# Designing a minibinder against the acetylase RimI

This site poses a problem of mixed chemistry: a binder has to cover exposed leucine and phenylalanine side chains while accommodating the charged and amide groups around them. The target is ribosomal protein S18 acetylase RimI from Thermoanaerobacteraceae, and the binder has 66 residues. Every structure and outcome here comes from computer prediction, with nothing measured at the bench.

Target sequence: MQIQVIEDYEIFKKLIKLNWGSEIIVVHNTVYKPEDLKGFFAYDEDGNVIGMIGHIIKNNECEIVILESFKQNAGIGTALINKIEEIAKKEGCDRIWLITTNDNLNALGFYQKKGFKIKAVYPGVIDEARKIKPEIPLIADNGIPIRDEIELEKSIG

Starting binder: QDPFADLTREERRQLIRLFLRLVARRKEGIPVDLDDADKKALRKGIEAYRQGMSVDDFDFDSVDLD

This is the structural model for those sequences.
Amino acid sequence: MQIQVIEDYEIFKKLIKLNWGSEIIVVHNTVYKPEDLKGFFAYDEDGNVIGMIGHIIKNNECEIVILESFKQNAGIGTALINKIEEIAKKEGCDRIWLITTNDNLNALGFYQKKGFKIKAVYPGVIDEARKIKPEIPLIADNGIPIRDEIELEKSIG
Amino acid sequence: QDPFADLTREERRQLIRLFLRLVARRKEGIPVDLDDADKKALRKGIEAYRQGMSVDDFDFDSVDLD
């Protein structure tokens, strides 16, 4: 597995649209576009993209905006997080943080195992996100209503 | 019209795997846009997945793209 800086933003945009049905990302009352992000692709030995991470460094903080693994049980999420930790330390960030939703139990488990902790919960804020992005489902595939945002963070010492 | 508007979250994950396999077959470039043939092939792959096929086993050469 090789991790490389994203330079082909056309593929990045395409993957975002395929994954979420839109090229915009609405999180914490903010609209991001793929062009706003820096990131990395993970590649398998055959040169196929198998994962991606997108981030923004601002005010000495690194926000993870996108993390996706396209191949099960290959350690892709771990490798991408390790790369972000490396970059965040190099850039002098105080913390890495992210927002996930209350329905995303896999993300909650994954990030906490990586040393992230719950910083805050924002109940009901997805109603505001739907004003911008009405296609956000009311109920996730796992049957959990999508309602709340959860902020996770990891301090960088 | 978005031919993928009806997909569940899990089906969108499979769509991405199909797209990446389609891109890998071209080797000489990543398409800027999906043409109608690409969309048709990806849709056929999703339909096969719904019927129990692994997307890793989907044969893009079997799709009629005319």

Each round alters the current lead, initially the starting binder. Residues belong to the binder unless marked as the target's.

Round 1. Arg12Val and Arg17Val shorten side chains on the first helix. Arg12 hydrogen-bonds to the backbone of target Leu18 and rests against target Asn19, while Arg17 lies on target Phe70. Computed binding goes down. The variant has no reliable placement; valine may lack the reach or charge needed, though either change could be responsible.

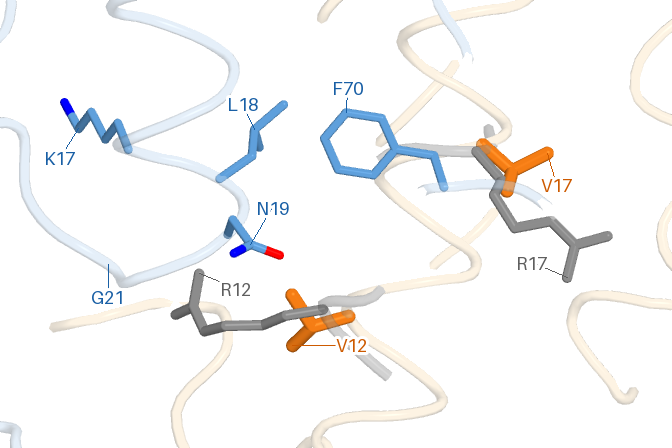
Arg12Val and Arg17Val near target Leu18, Asn19 and Phe70, with old side chains gray, new ones orange and target residues blue. These views use one predicted model apiece and draw its polar contacts as dashes; the discussion ignores those that don't recur across predictions.

Round 2. Thr8His, in a loop, and Ala24Asp, on the first helix, replace residues that graze target Asp141 and Asn48, respectively. The variant ties with the current lead and is set aside. His8 leans on and hydrogen-bonds to target Asp141, and Asp24 finds no lasting partner, so the added contact brings no net benefit.

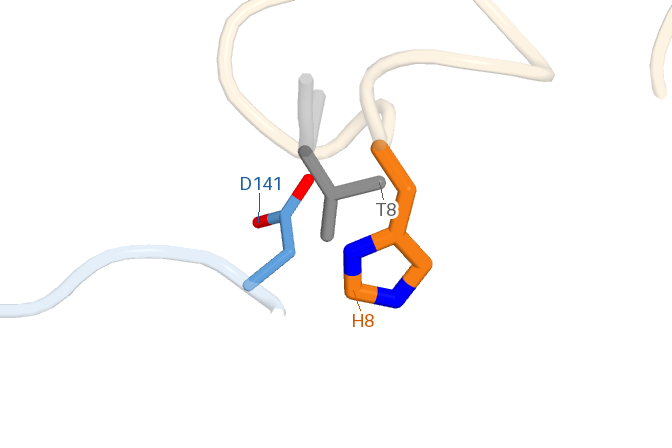
Thr8His beside target Asp141.

Round 3. Arg12Ser removes the arginine at target Leu18 and Asn19, and Ile16Gln replaces a helix residue nestled among target Leu15, Leu18, Asn19 and Phe70. The pair underperforms in silico. Its binding geometry is uncertain. A polar amide probably suits this largely oily patch poorly, but losing Arg12 may also matter.

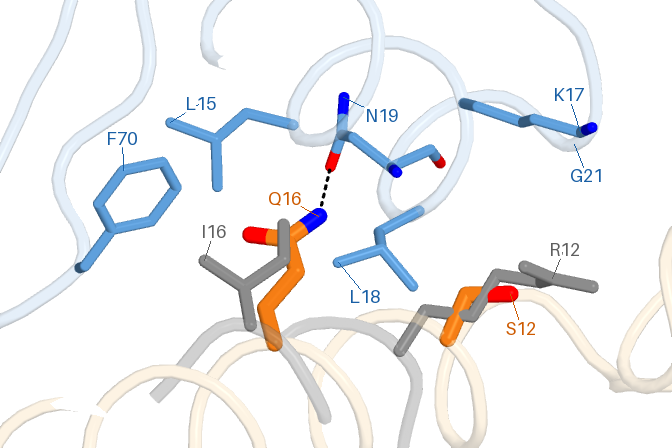
Ile16Gln and Arg12Ser with target Leu15, Leu18, Asn19 and Phe70.

Round 4. Glu10Phe accompanies Arg12Asp. On the first helix, Glu10 hydrogen-bonds through its backbone to target Asp141, and Arg12 reaches the backbone of target Leu18. Computed binding falls, and no dependable pose emerges. Charge reversal at position 12 is a plausible cause, although the phenylalanine's effect cannot be separated.

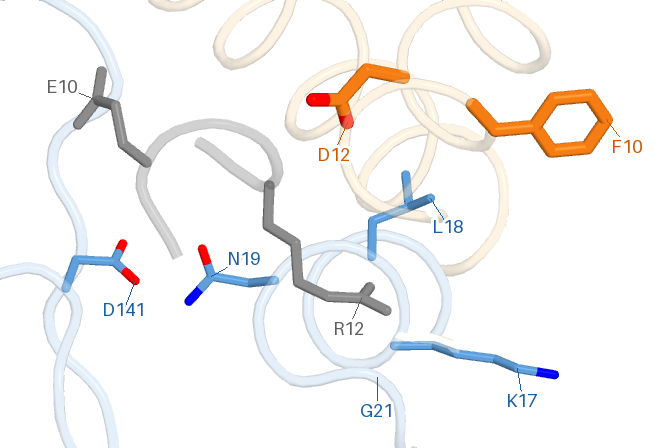
Arg12Asp and Glu10Phe, overlaid on the earlier design's pose, near target Leu18, Asn19 and Asp141.

Round 5. Arg12Lys alone changes the basic group that meets target Leu18 and Asn19. Computed binding holds about level, and the current lead stays. Lys12 only brushes those residues. Thr8 gains packing with target Asp141, while Glu10 loses its bond there and Leu20 leaves target Phe70. A long, positive side chain may matter more than arginine's particular hydrogen bond.

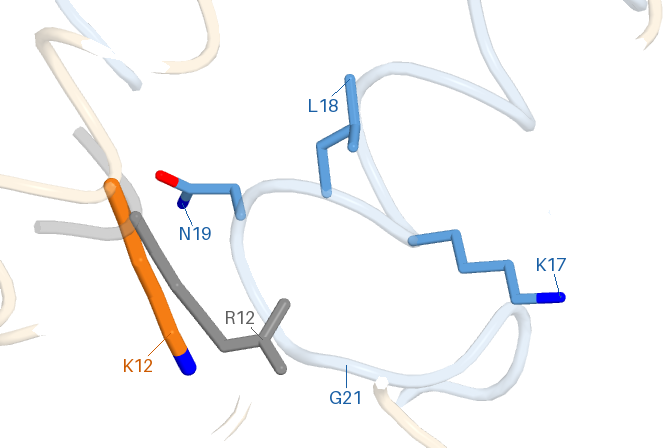
Arg12Lys beside target Leu18 and Asn19.

Round 6. Glu10Arg and Phe19Tyr change the residue whose backbone bonds to target Asp141 and the helix ring covering target Lys14, Leu15 and Leu18. The result is a draw, and neither is kept. Both new residues preserve those contacts, plausibly because backbone and ring remain. Arg9 loses its backbone bond to target Asp141, and Leu20 its contact with target Leu15.

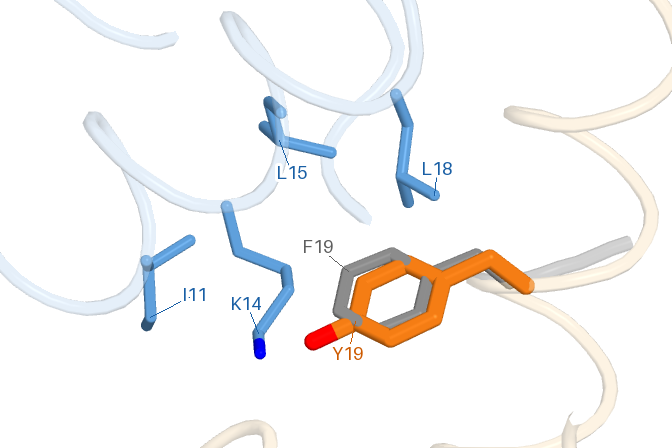
Phe19Tyr with target Ile11, Lys14, Leu15 and Leu18.

Round 7. Arg12Tyr replaces the arginine at target Leu18 and Asn19, and Leu34Arg a loop residue that skims target Lys14. In silico, the variant underperforms the current lead. It cannot be placed with confidence. Losing positive charge at position 12, or adding it near the target's lysine, could account for this.

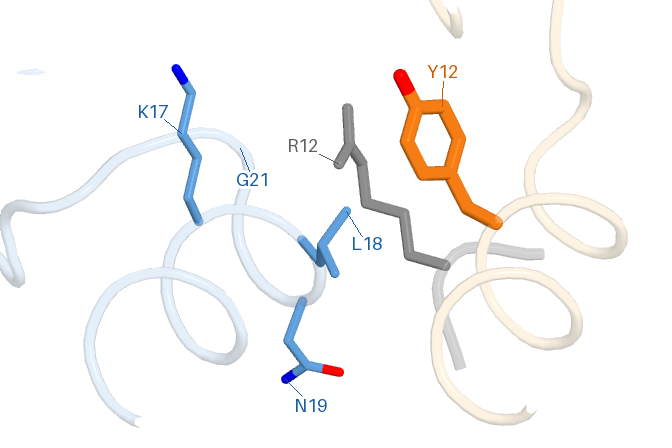
Arg12Tyr near target Leu18 and Asn19.

Round 8. Leu15Met changes a first-helix residue that sits against target Leu18. Computed binding goes up, and this becomes the current lead. Met15 touches the same leucine, so the contacts do not explain the gain.

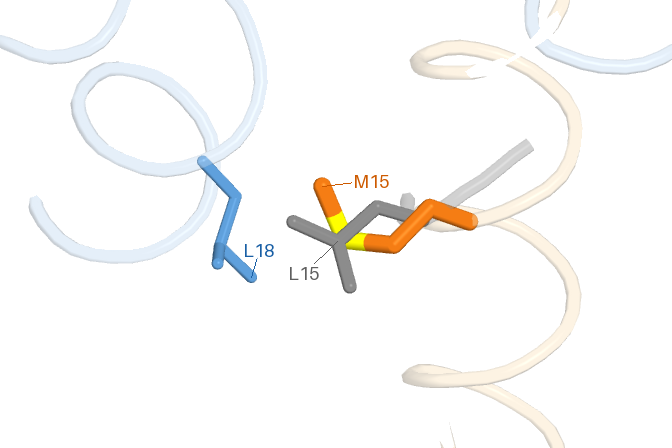
Leu15Met beside target Leu18.

Round 9. Glu10Ser comes with Arg12Gln. In the current lead, Glu10 scarcely reaches target Asp141, while Arg12 still bonds to the backbone of target Leu18. Computed binding drops sharply, leaving no trustworthy pose. Glutamine can donate hydrogen bonds but is neutral, which fits a preference for positive charge at position 12, though the serine may contribute.

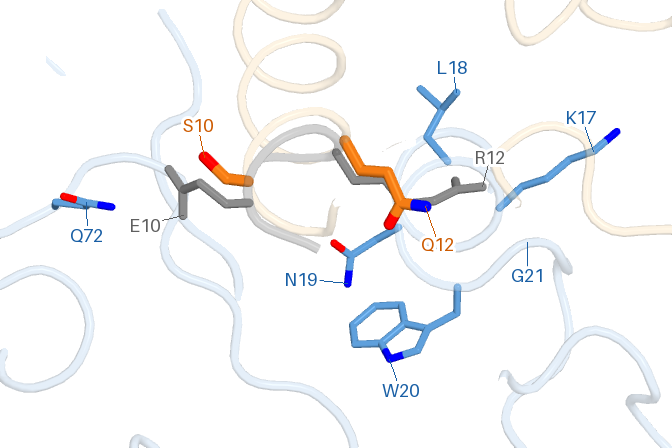
Arg12Gln and Glu10Ser with target Leu18, Asn19 and Gln72.

Round 10. Arg9Leu alters a helix residue whose backbone bonds to target Asp141, and Val32Tyr enlarges a loop residue in glancing contact with target Lys14. The pair underperforms by a wide margin in silico. With the geometry unresolved, lost polarity at position 9 and crowding at position 32 are both possible reasons.

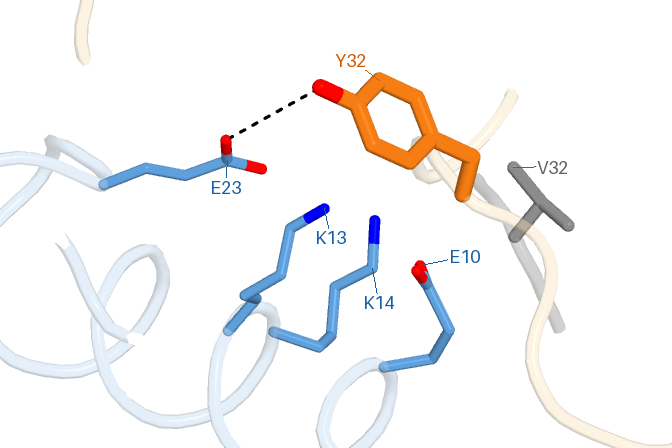
Val32Tyr near target Glu10, Lys13, Lys14 and Glu23.

Round 11. Ala24Arg lengthens a residue that just reaches target Asn48, and Lys39Ile changes a second-helix residue with no stable target contact. This variant outperforms in silico, and both changes carry forward. Arg24 hydrogen-bonds to target Asn48 and the backbones of target Asp46 and Gly47, while Ile39 remains unengaged. Arg9 also gains a salt bridge to target Glu68, and Arg12 settles against target Asn19. Arginine's reach into the target loop, which aspartate lacked in round 2, is the likelier explanation, but it is not tested alone.

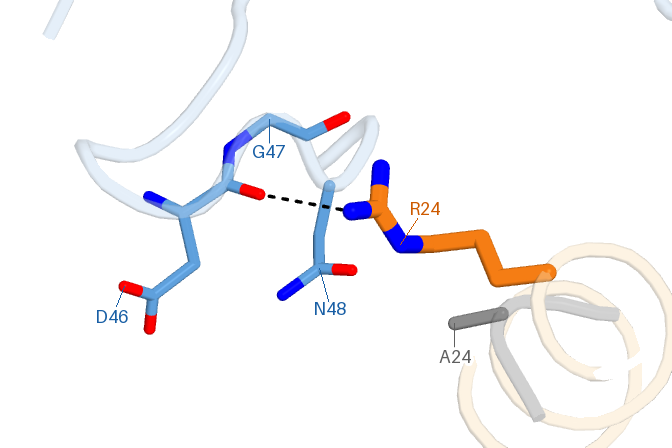
Ala24Arg with target Asp46, Gly47 and Asn48.

Round 12. Arg9Gln is paired with Met15Leu, a reversal of round 8. Arg9 bonds to the backbone of target Asn19, pairs with target Glu68 and holds target Asp141 through its own backbone; Met15 touches target Leu18. Computed binding rises, giving a new current lead. Gln9 keeps both backbone interactions and trades the salt bridge for another hydrogen bond to target Asn19. Leu15 still meets target Leu18, while Glu10 loses a bond to target Gln72 and Val32 leaves target Lys14. Amide pairing may suit position 9, though neither change is isolated.

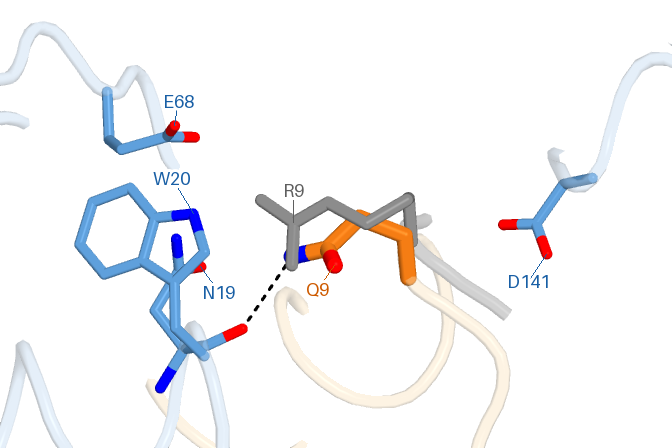
Arg9Gln among target Asn19, Trp20, Glu68 and Asp141.

Round 13. Ile30Ser and Met53Gln put polar groups on loop positions that have no persistent target contact. The variant outperforms the current lead in silico and replaces it. Neither new residue engages the target, so the contacts leave this gain unexplained.

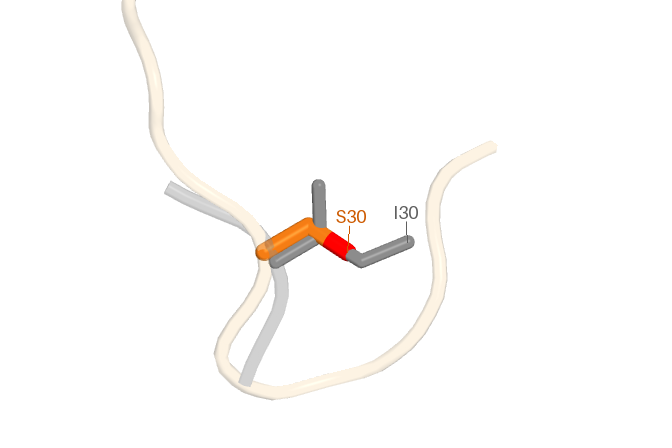
Ile30Ser, with no target residue close enough to draw.

Round 14. Lys27Gly, in a loop, and Asp38Glu, on the second helix, change residues lacking a regular target partner. Computed binding is essentially unchanged, and neither is adopted. Their replacements also stay out of the interface, which may be why.

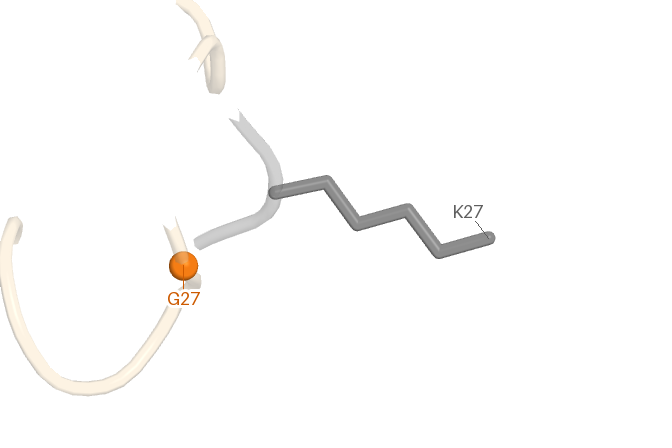
Lys27Gly, with no target residue within drawing range.

Round 15. Phe19Tyr, now alone, adds a hydroxyl to the ring over target Lys14, Leu15 and Leu18. The prediction hardly moves, so Phe19 stays. Tyrosine covers the same residues, suggesting that the ring does the work.

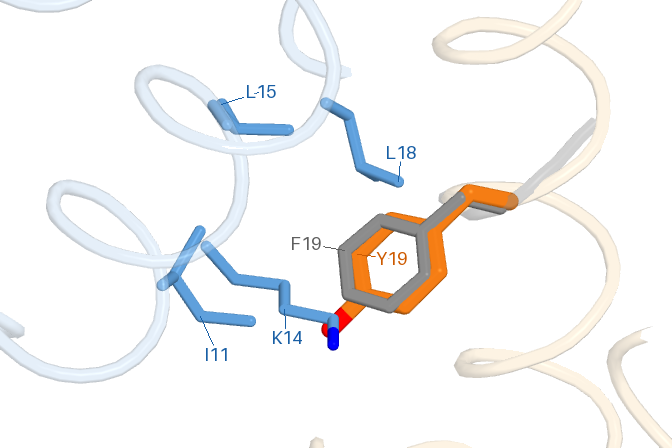
Phe19Tyr beside target Ile11, Lys14, Leu15 and Leu18.

Round 16. Phe19Met removes that ring from target Lys14, Leu15 and Leu18, and Leu34Val shortens a loop residue now resting on target Lys14. Computed binding goes down steeply. Met19 retains only target Leu18 and Val34 loses steady contact, although Asp2 picks up target Gly21. Reduced coverage of the target helix probably explains the drop, with each change's share unknown.

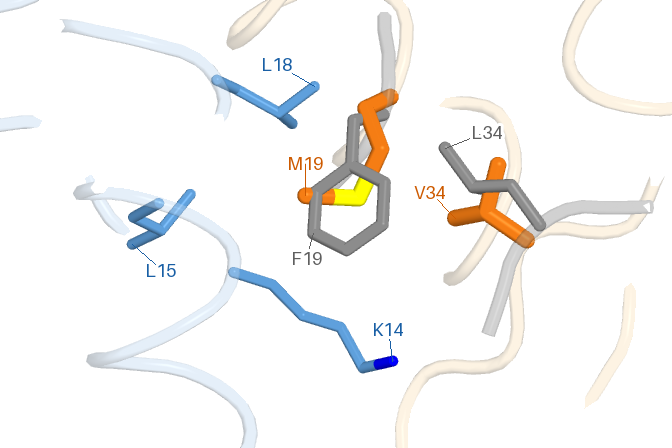
Phe19Met and Leu34Val with target Lys14, Leu15 and Leu18.

Round 17. Phe19Tyr and Lys27Gly combine changes to the ring on target Lys14, Leu15 and Leu18 and to an unengaged loop residue. The variant performs on a par with the current lead in silico and is not kept. Tyr19 preserves the packing and Gly27 adds none, consistent with rounds 14 and 15.

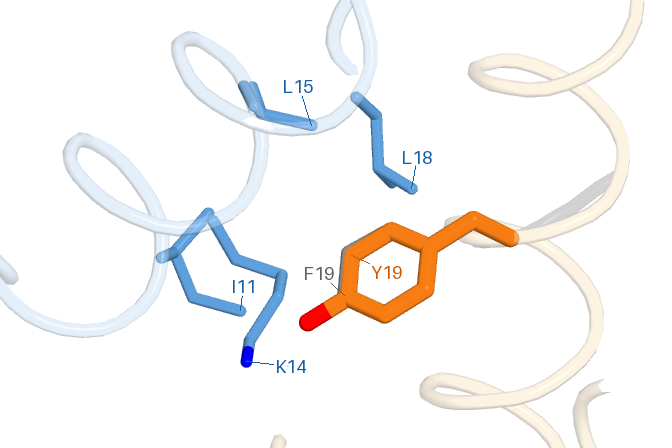
Phe19Tyr near target Ile11, Lys14, Leu15 and Leu18.

The best design overall comes from round 13 and carries Arg9Gln, Ala24Arg, Ile30Ser, Lys39Ile and Met53Gln. It far outperforms the starting binder in silico, and its interface is predicted with confidence.

Final binder: QDPFADLTQEERRQLIRLFLRLVRRRKEGSPVDLDDADIKALRKGIEAYRQGQSVDDFDFDSVDLD

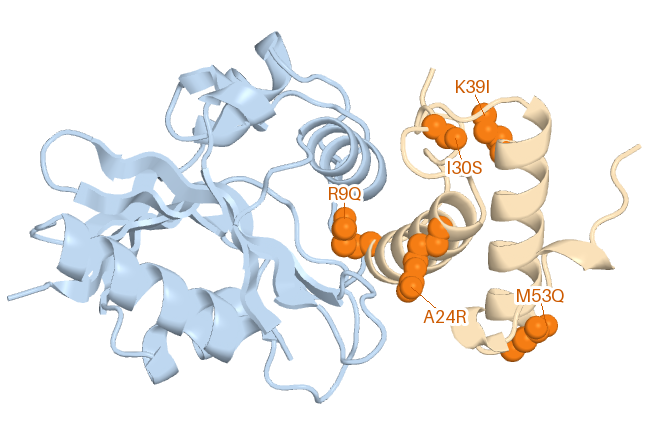
The final complex, with the target pale blue, the binder pale orange and side chains that differ from the start as orange spheres.

The predictions favor a helix with a hydrophobic face over target Leu15, Leu18, Val49 and Phe70. Ile16, Leu20, leucine or methionine at position 15, and phenylalanine or tyrosine at position 19 supply that face. From the loops, Phe4 adds cover on target Leu18, Val32 on target Glu10 and Ile11, and Leu34 on target Lys14.

Around this core, they favor long polar side chains: arginine or lysine at position 12, Gln9 at target Asn19, and Arg24 at the target's Asp46 to Asn48 loop. Arg13 pairs with target Glu68 but is never varied, and Arg17 lies along target Phe70.

The predictions argue against neutral or acidic residues at position 12, a polar residue at 16, trimming 19 and 34 together, and combining leucine at 9 with tyrosine at 32. Each of these cautions rests on paired changes, so the cost of any single one remains an inference.